# A nanobody against a DUF4404 family protein

The target was a DUF4404 family protein from the Bacteroidota/Chlorobiota group.

Target sequence: MKNTLQEIKDKLTLENAINEDKKRELLALLEELEGEMGIAGSGDEMRNISSQVKRSTEEVIKEEKDPDLIEKVLGDLKDSVTEFEVSHPKLFEKVNNISAMLASMGI

Starting nanobody, numbered sequentially along the chain: QVQLVESGGGLVQAGGSLRLSCAASGSIAGALYLGWYRQAPGKQRELVAAILDTGFTNYADSVKGRFTLSRDNAKNTVYLQMNSLKPEDTAVYYCNVWIDGFYWGQGTQVTVSS

Every structure here was predicted and every binding outcome inferred from those predictions, with nothing measured.

## CDR2 and its neighbours

The first mutant combined Tyr33His and Leu52Tyr and ranked far lower than the starting design. Binder Tyr33 had rested on target Ala103 and Ser104, and Leu52 on target Ala100 and Met101. With more polar side chains facing this largely nonpolar helix surface, no reliable complex emerged, though either swap could have been responsible.

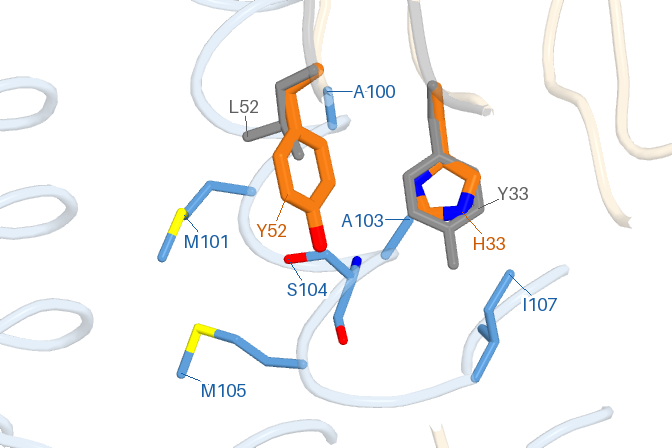
Leu52Tyr and Tyr33His overlaid on the earlier pose near target Ala100, Met101, Ala103 and Ser104, with old side chains gray, new ones orange and target residues blue. Each close-up shows one of several predicted models, with close polar atoms joined by dashes; some don't hold up in repeat predictions, and the text doesn't count them.

With Asp53Thr and Ile99Leu, predicted affinity rose, and this mutant became the running best. Binder Asp53 had hydrogen-bonded to target Asn97, whereas threonine only grazed Asn97 and Ala100. Binder residue 99 brushed target Lys78 both before and after. These contacts did not explain the gain.

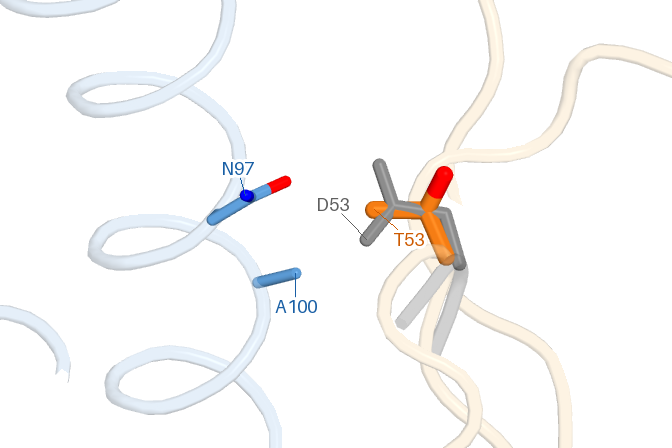
Asp53Thr beside target Asn97 and Ala100.

Leu52Glu with Asn96Ser was predicted to diminish binding sharply, leaving no dependable pose. Binder Asn96 had only skimmed target Ile107, while Leu52 had covered target Ala100 and Met101. Burying a carboxylate against those nonpolar side chains would be costly, a plausible but unisolated cause.

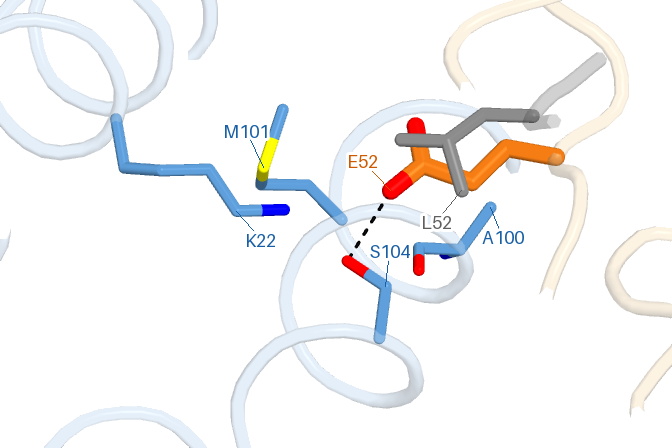
Leu52Glu near target Ala100 and Met101.

The Ala50Thr, Phe102Leu mutant ranked far below the running best. Binder residue 50 remained at the fringe of target Ser104. Leucine at 102 kept the ring's contacts with target Glu71 and Ile107 but no longer reached Ala103. Binder Leu32 also left target Lys78, and hydrogen bonds from binder Tyr37 and Asn58 to target Ala103 and Lys22, respectively, disappeared, suggesting a wider loosening.

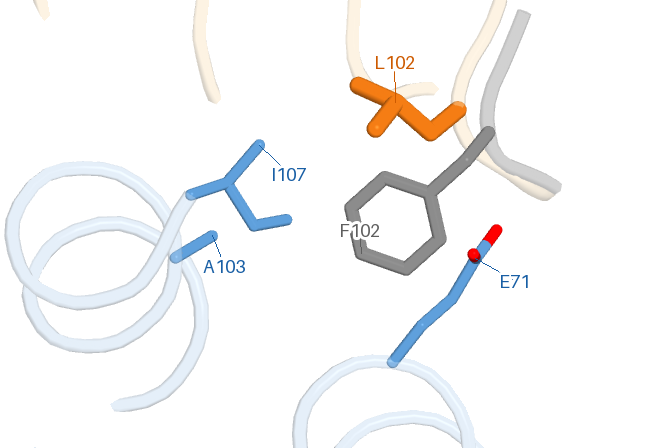
Phe102Leu with target Glu71, Ala103 and Ile107.

Predicted affinity fell with Phe56His and Asn58Met. Binder Phe56 had lain against target Glu25 and Met101, but histidine found no stable partner. Methionine at 58 traded hydrogen bonds to target Lys22 and Ser104 for packing on Met101 and Ser104. Binder Leu52 also slipped off Met101, so the new packing may not have repaid what was lost.

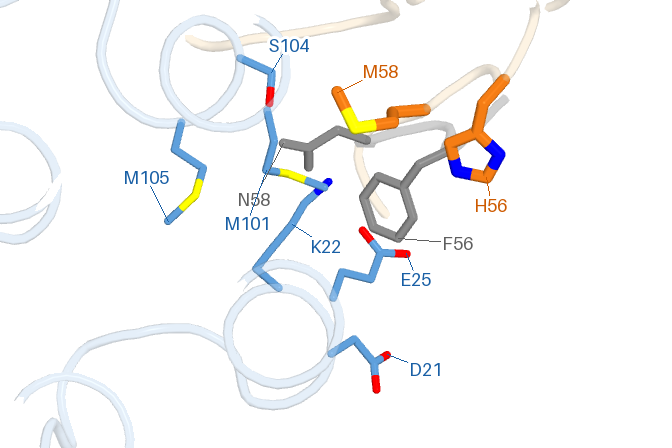
Asn58Met and Phe56His near target Lys22, Glu25, Met101 and Ser104.

## The rim around target Lys78, Asn96 and Asn97

Leu32Thr and Thr54Ile together made the nanobody much less likely to bind, by the model. Binder Leu32 had leaned on target Lys78 and Asn96, and Thr54 on target Asn97. No trustworthy pose remained. Threonine may have been too short at 32, or isoleucine ill-suited to the target amide beside 54.

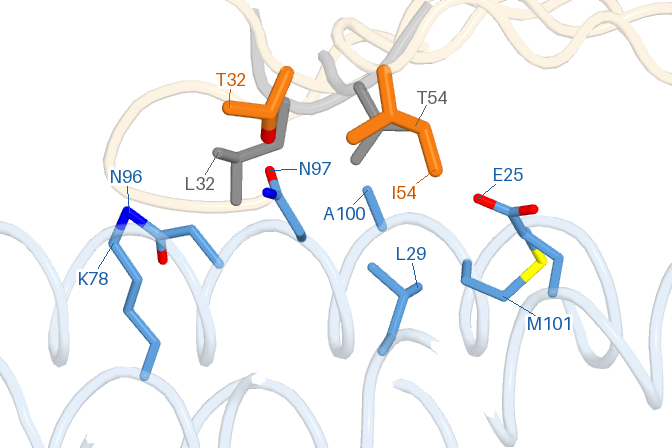
Thr54Ile and Leu32Thr near target Lys78, Asn96 and Asn97.

A mutant carrying Thr53Trp, Phe56Arg, Asn58Asp and Phe102Val ranked far lower and could not be placed with confidence. It put a bulky ring near target Asn97, introduced charges where the binder had met target Met101 and Lys22, and shrank the side chain lying on target Ala103 and Ile107. Their effects could not be separated.

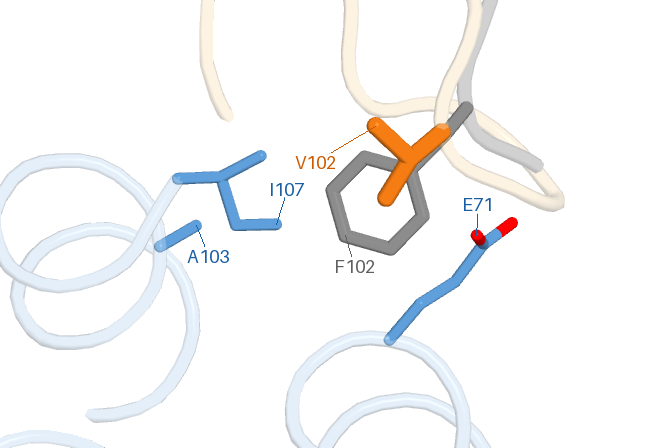
Phe102Val beside target Glu71, Ala103 and Ile107.

Predicted affinity was also far lower with Leu32Ser, Leu52Val, Phe56Lys and Phe102His. Each swap made a hydrophobic binder side chain smaller or more polar, along a surface running from target Lys78 past Met101 to Ile107. The cumulative loss of nonpolar packing may explain why no convincing complex formed.

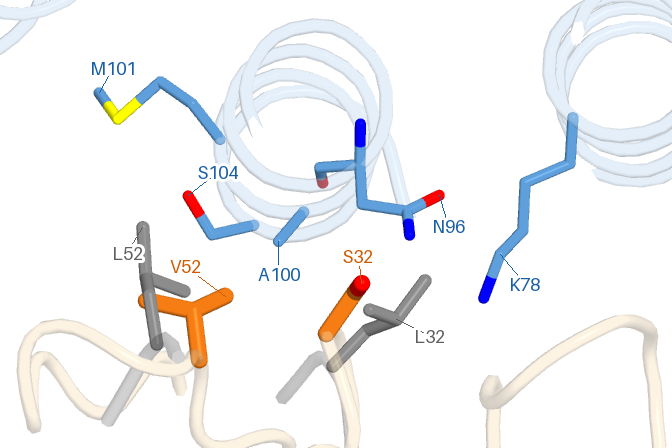
Leu32Ser and Leu52Val near target Lys78, Asn96, Ala100 and Met101.

Leu32Asn alone was predicted to diminish binding. Leucine had packed against target Lys78 and Asn96, but asparagine merely grazed them and Ala100. New hydrogen bonds, from binder Tyr37 to the target Ser104 backbone and from binder Thr53 to target Asn97, did not compensate. Leucine probably suited the hydrocarbon stem of the lysine better than a short amide did.

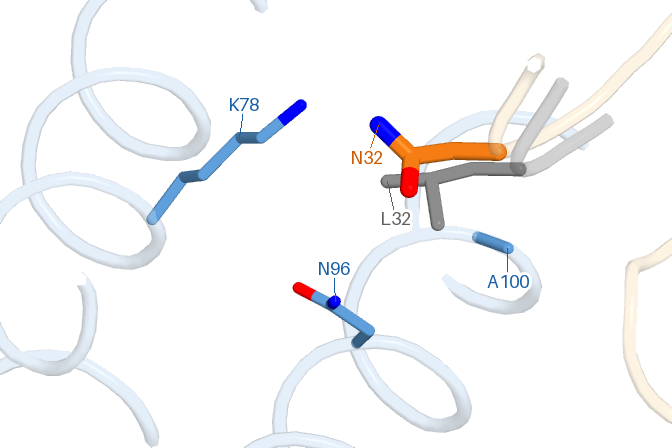
Leu32Asn with target Lys78, Asn96 and Ala100.

## The helix face from target Ala100 to Ser104, and CDR3

Tyr33Leu, Leu52Phe, Thr53Asn and Phe56Asn were together predicted to boost binding, and all were carried into a new running best. Binder Leu33 sat on target Ala103 and Ser104, where tyrosine had most recently touched Ala103 and Ile107. Phe52 covered target Ala100 and Met101 and extended to Ser104, while Asn53 restored a hydrogen bond to target Asn97. Asn56 gave up the ring's contacts with target Glu25 and Met101. This mutant alone could not show which swap helped.

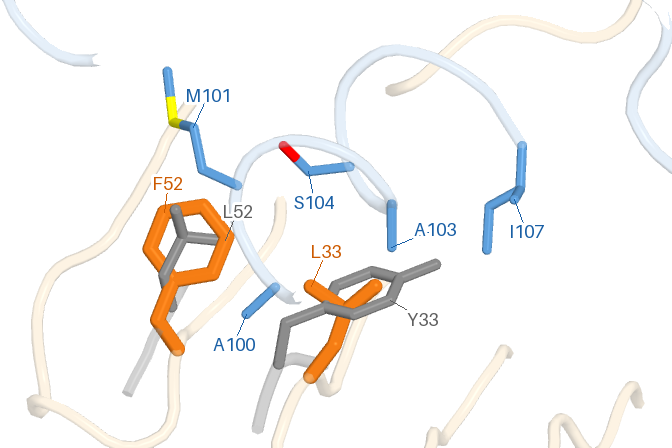
Leu52Phe and Tyr33Leu against target Ala100, Met101, Ala103, Ser104 and Ile107.

Adding Leu32Ile, Ala50Ser, Leu99Ile and Phe102Gln lowered predicted affinity steeply, and the pose became uncertain. Binder residues 50 and 99 had been peripheral, but Leu32 had packed on target Lys78 and Asn96, and Phe102 on target Glu71, Leu74, Ala103 and Ile107. Glutamine in that mostly hydrophobic site was one likely liability.

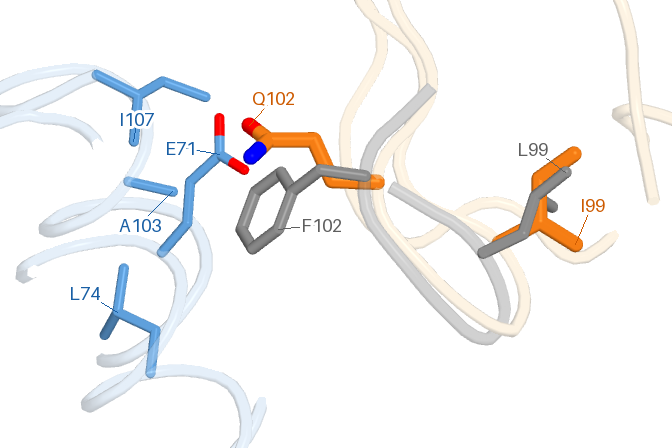
Phe102Gln and Leu99Ile overlaid on the earlier pose, with target Glu71, Leu74, Ala103 and Ile107.

The Asn96Thr, Leu99Phe mutant ranked far lower, without a credible pose. Binder Asn96 and Leu99 had made only glancing contact with target Ile107 and Lys78, respectively, so lost contacts offered little explanation. The swaps may instead have altered the shape of CDR3.

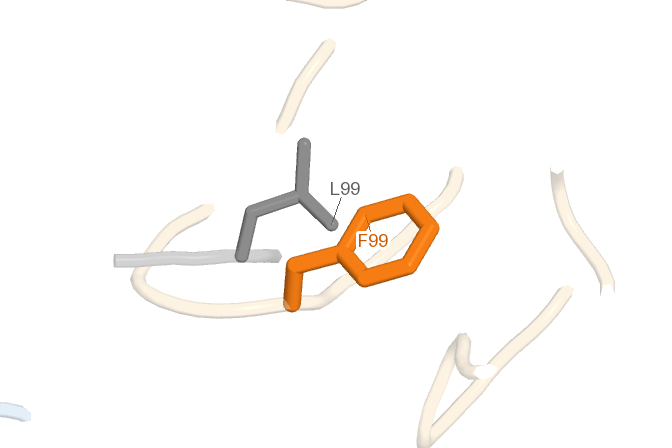
Leu99Phe, with no target residue near enough to be drawn.

With Leu33Ile and Phe102Leu, the design was far less likely to bind, by the model, and had no settled pose. Isoleucine moved a branch closer to the backbone opposite target Ala103 and Ser104, and leucine removed the flat ring beside target Leu74 and Ile107. Both mutants containing Phe102Leu had now fared badly, casting suspicion on that swap without isolating it.

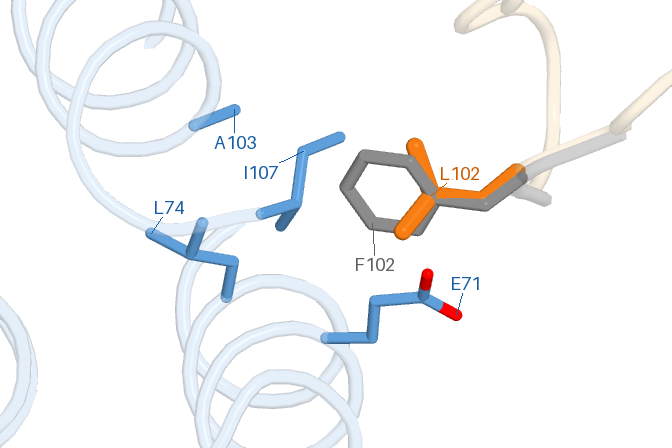
Phe102Leu overlaid on the earlier pose among target Glu71, Leu74, Ala103 and Ile107.

The reversion Phe52Leu raised predicted affinity and became the running best. Leucine retained target Ala100 and Met101 while releasing Ser104. Binder Tyr37 gained hydrogen bonds to the backbone of target Ala103 and Ser104, and binder Thr54 returned to target Asn97. The smaller side chain may have let the helix seat better, which suggested that the earlier gain had come despite Phe52.

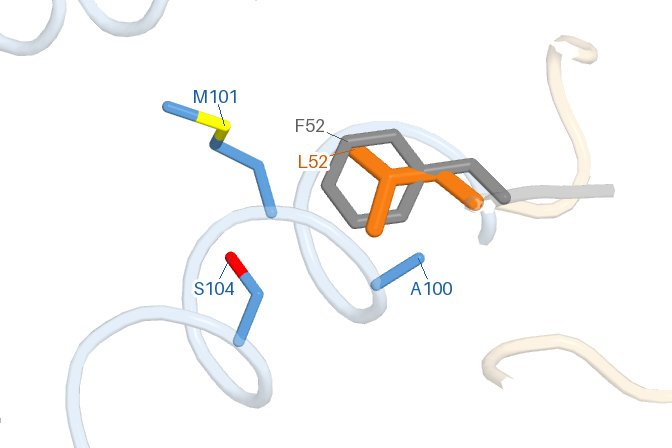
Phe52Leu beside target Ala100, Met101 and Ser104.

Leu33Thr ranked lower than this running best. Threonine touched target Ala100 instead of Ala103 and Ser104. Binder Tyr37 lost its hydrogen bond to target Ser104, and binder Phe102 shifted from target Ala103 to Leu74. A short, polar side chain apparently filled this space less well.

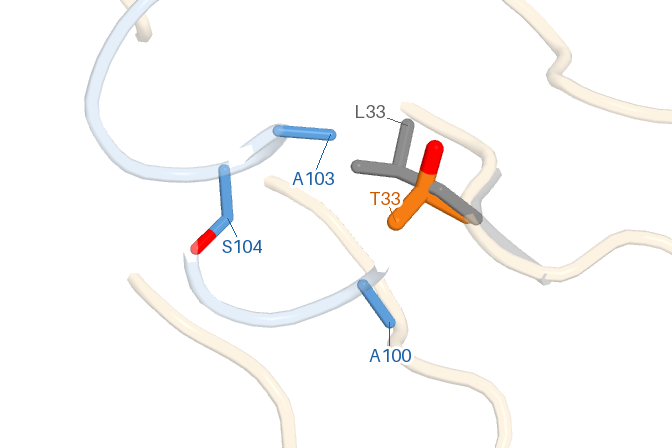
Leu33Thr near target Ala100, Ala103 and Ser104.

Restoring the original residue with Leu33Tyr made predicted affinity fall much further. Tyrosine packed on target Ala103 and Ser104 just as leucine had, but hydrogen bonds from binder Tyr37 to target Ser104 and from binder Asp61 to target Asn19 vanished. The ring, tolerated in earlier designs, may have nudged the partners out of their best alignment.

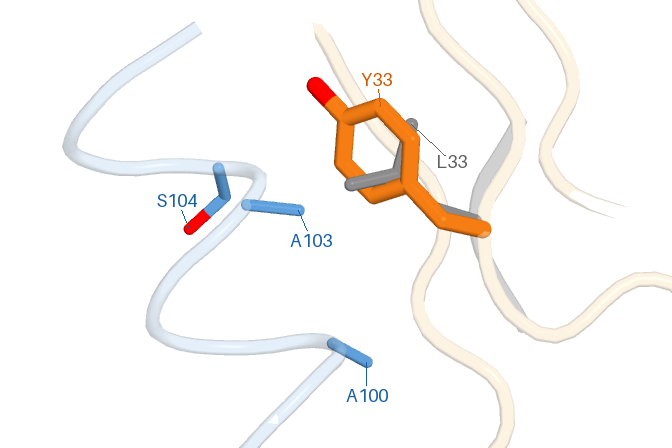
Leu33Tyr near target Ala100, Ala103 and Ser104.

Leu32Tyr, Leu33Val, Thr54Val and Asn58Phe were jointly predicted to diminish binding greatly, and no reliable pose was found. The mutant resized both CDR1 leucines, removed the hydroxyl next to target Asn97, and replaced the amide that had bonded to target Ser104. Any of these could have contributed.

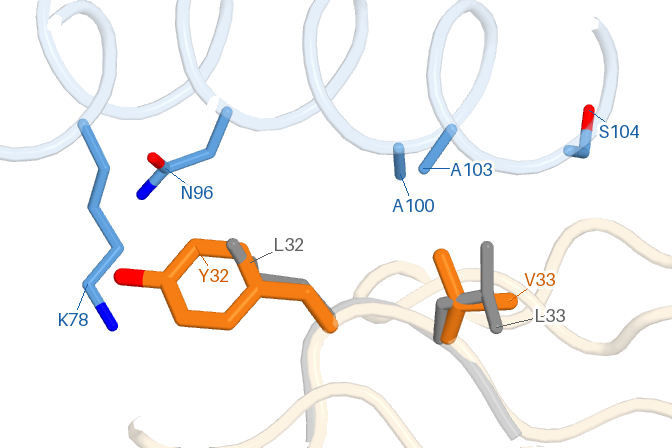
Leu32Tyr and Leu33Val near target Lys78, Asn96, Ala103 and Ser104.

Predicted affinity was lower with Leu52Val. Valine still met target Ala100 but fell short of Met101, and a new hydrogen bond from binder Asn56 to target Glu25 did not make up the difference. With phenylalanine also ranking below leucine, the site appeared to prefer an intermediate size.

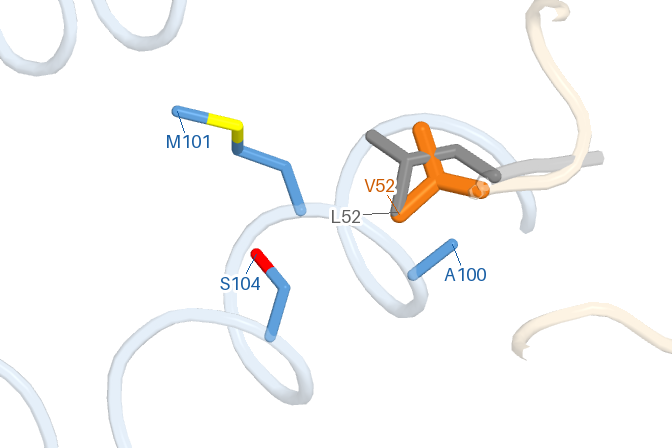
Leu52Val with target Ala100, Met101 and Ser104.

The Leu32Arg, Thr54Gly mutant ranked lower as well. Arginine kept the packing on target Lys78 and Asn96 and added a hydrogen bond to the latter, but glycine hardly touched target Asn97, and binder Tyr37 lost its bonds to the target Ala103 and Ser104 backbone. Positive charge near the lysine or a looser CDR2 could have been the cause.

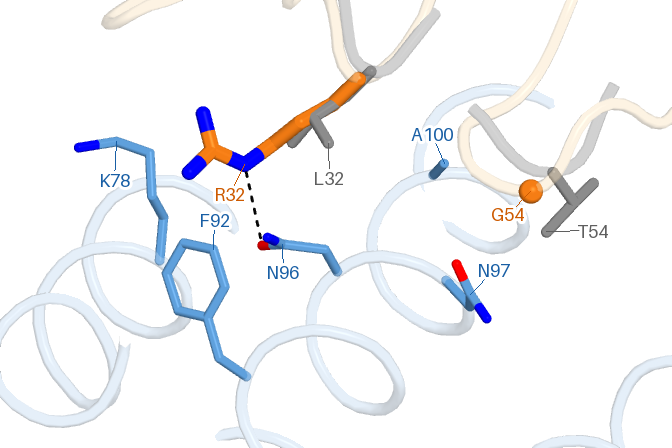
Leu32Arg and Thr54Gly near target Lys78, Asn96 and Asn97.

## The whole interface

The best design overall came from the Phe52Leu reversion. It differed from the start by Tyr33Leu, Asp53Asn, Phe56Asn and Ile99Leu, ranked far higher, and had a confidently predicted interface.

Final sequence: QVQLVESGGGLVQAGGSLRLSCAASGSIAGALLLGWYRQAPGKQRELVAAILNTGNTNYADSVKGRFTLSRDNAKNTVYLQMNSLKPEDTAVYYCNVWLDGFYWGQGTQVTVSS

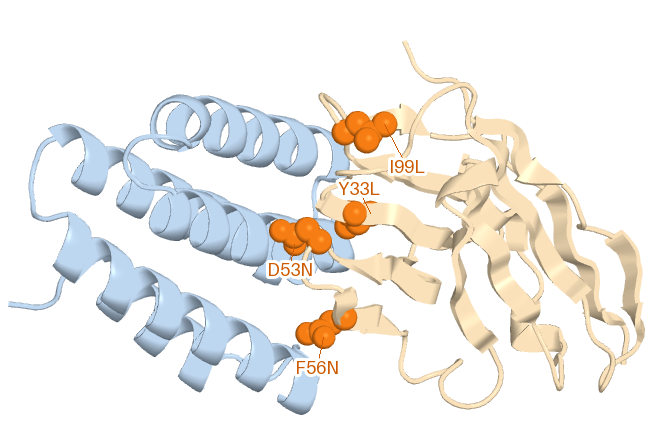
The final complex, with the target pale blue, the binder pale orange and side chains that differ from the start as orange spheres.

The predictions favored nonpolar side chains of well-matched size. Single swaps supported leucine at binder position 32 against target Lys78 and Asn96, at 33 against Ala103 and Ser104, and at 52 against Ala100 and Met101. Binder Trp98, never varied, lay across target Leu74, Lys78, Ser99 and Ala103. Binder Phe102 covered target Glu71, Ala103 and Ile107, and every mutant replacing it ranked far lower, though always with other swaps present.

Around this core, the favored design placed hydrogen-bonding groups: binder Asn53 at target Asn97, Asn58 at Ser104, and the framework residues Tyr37 and Arg45 at the backbone of the target's C-terminal end. Binder Asp61 and Trp104 likewise bonded to target Asn19 and Glu71. A ring at binder position 56 was dispensable.

The predictions argued against shorter or more polar replacements for the three leucines, aromatic rings at 33 and 52, and, less firmly, changes to binder Asn96 and Phe102. An added hydrogen bond did not rescue predicted binding when one of those leucines was given up.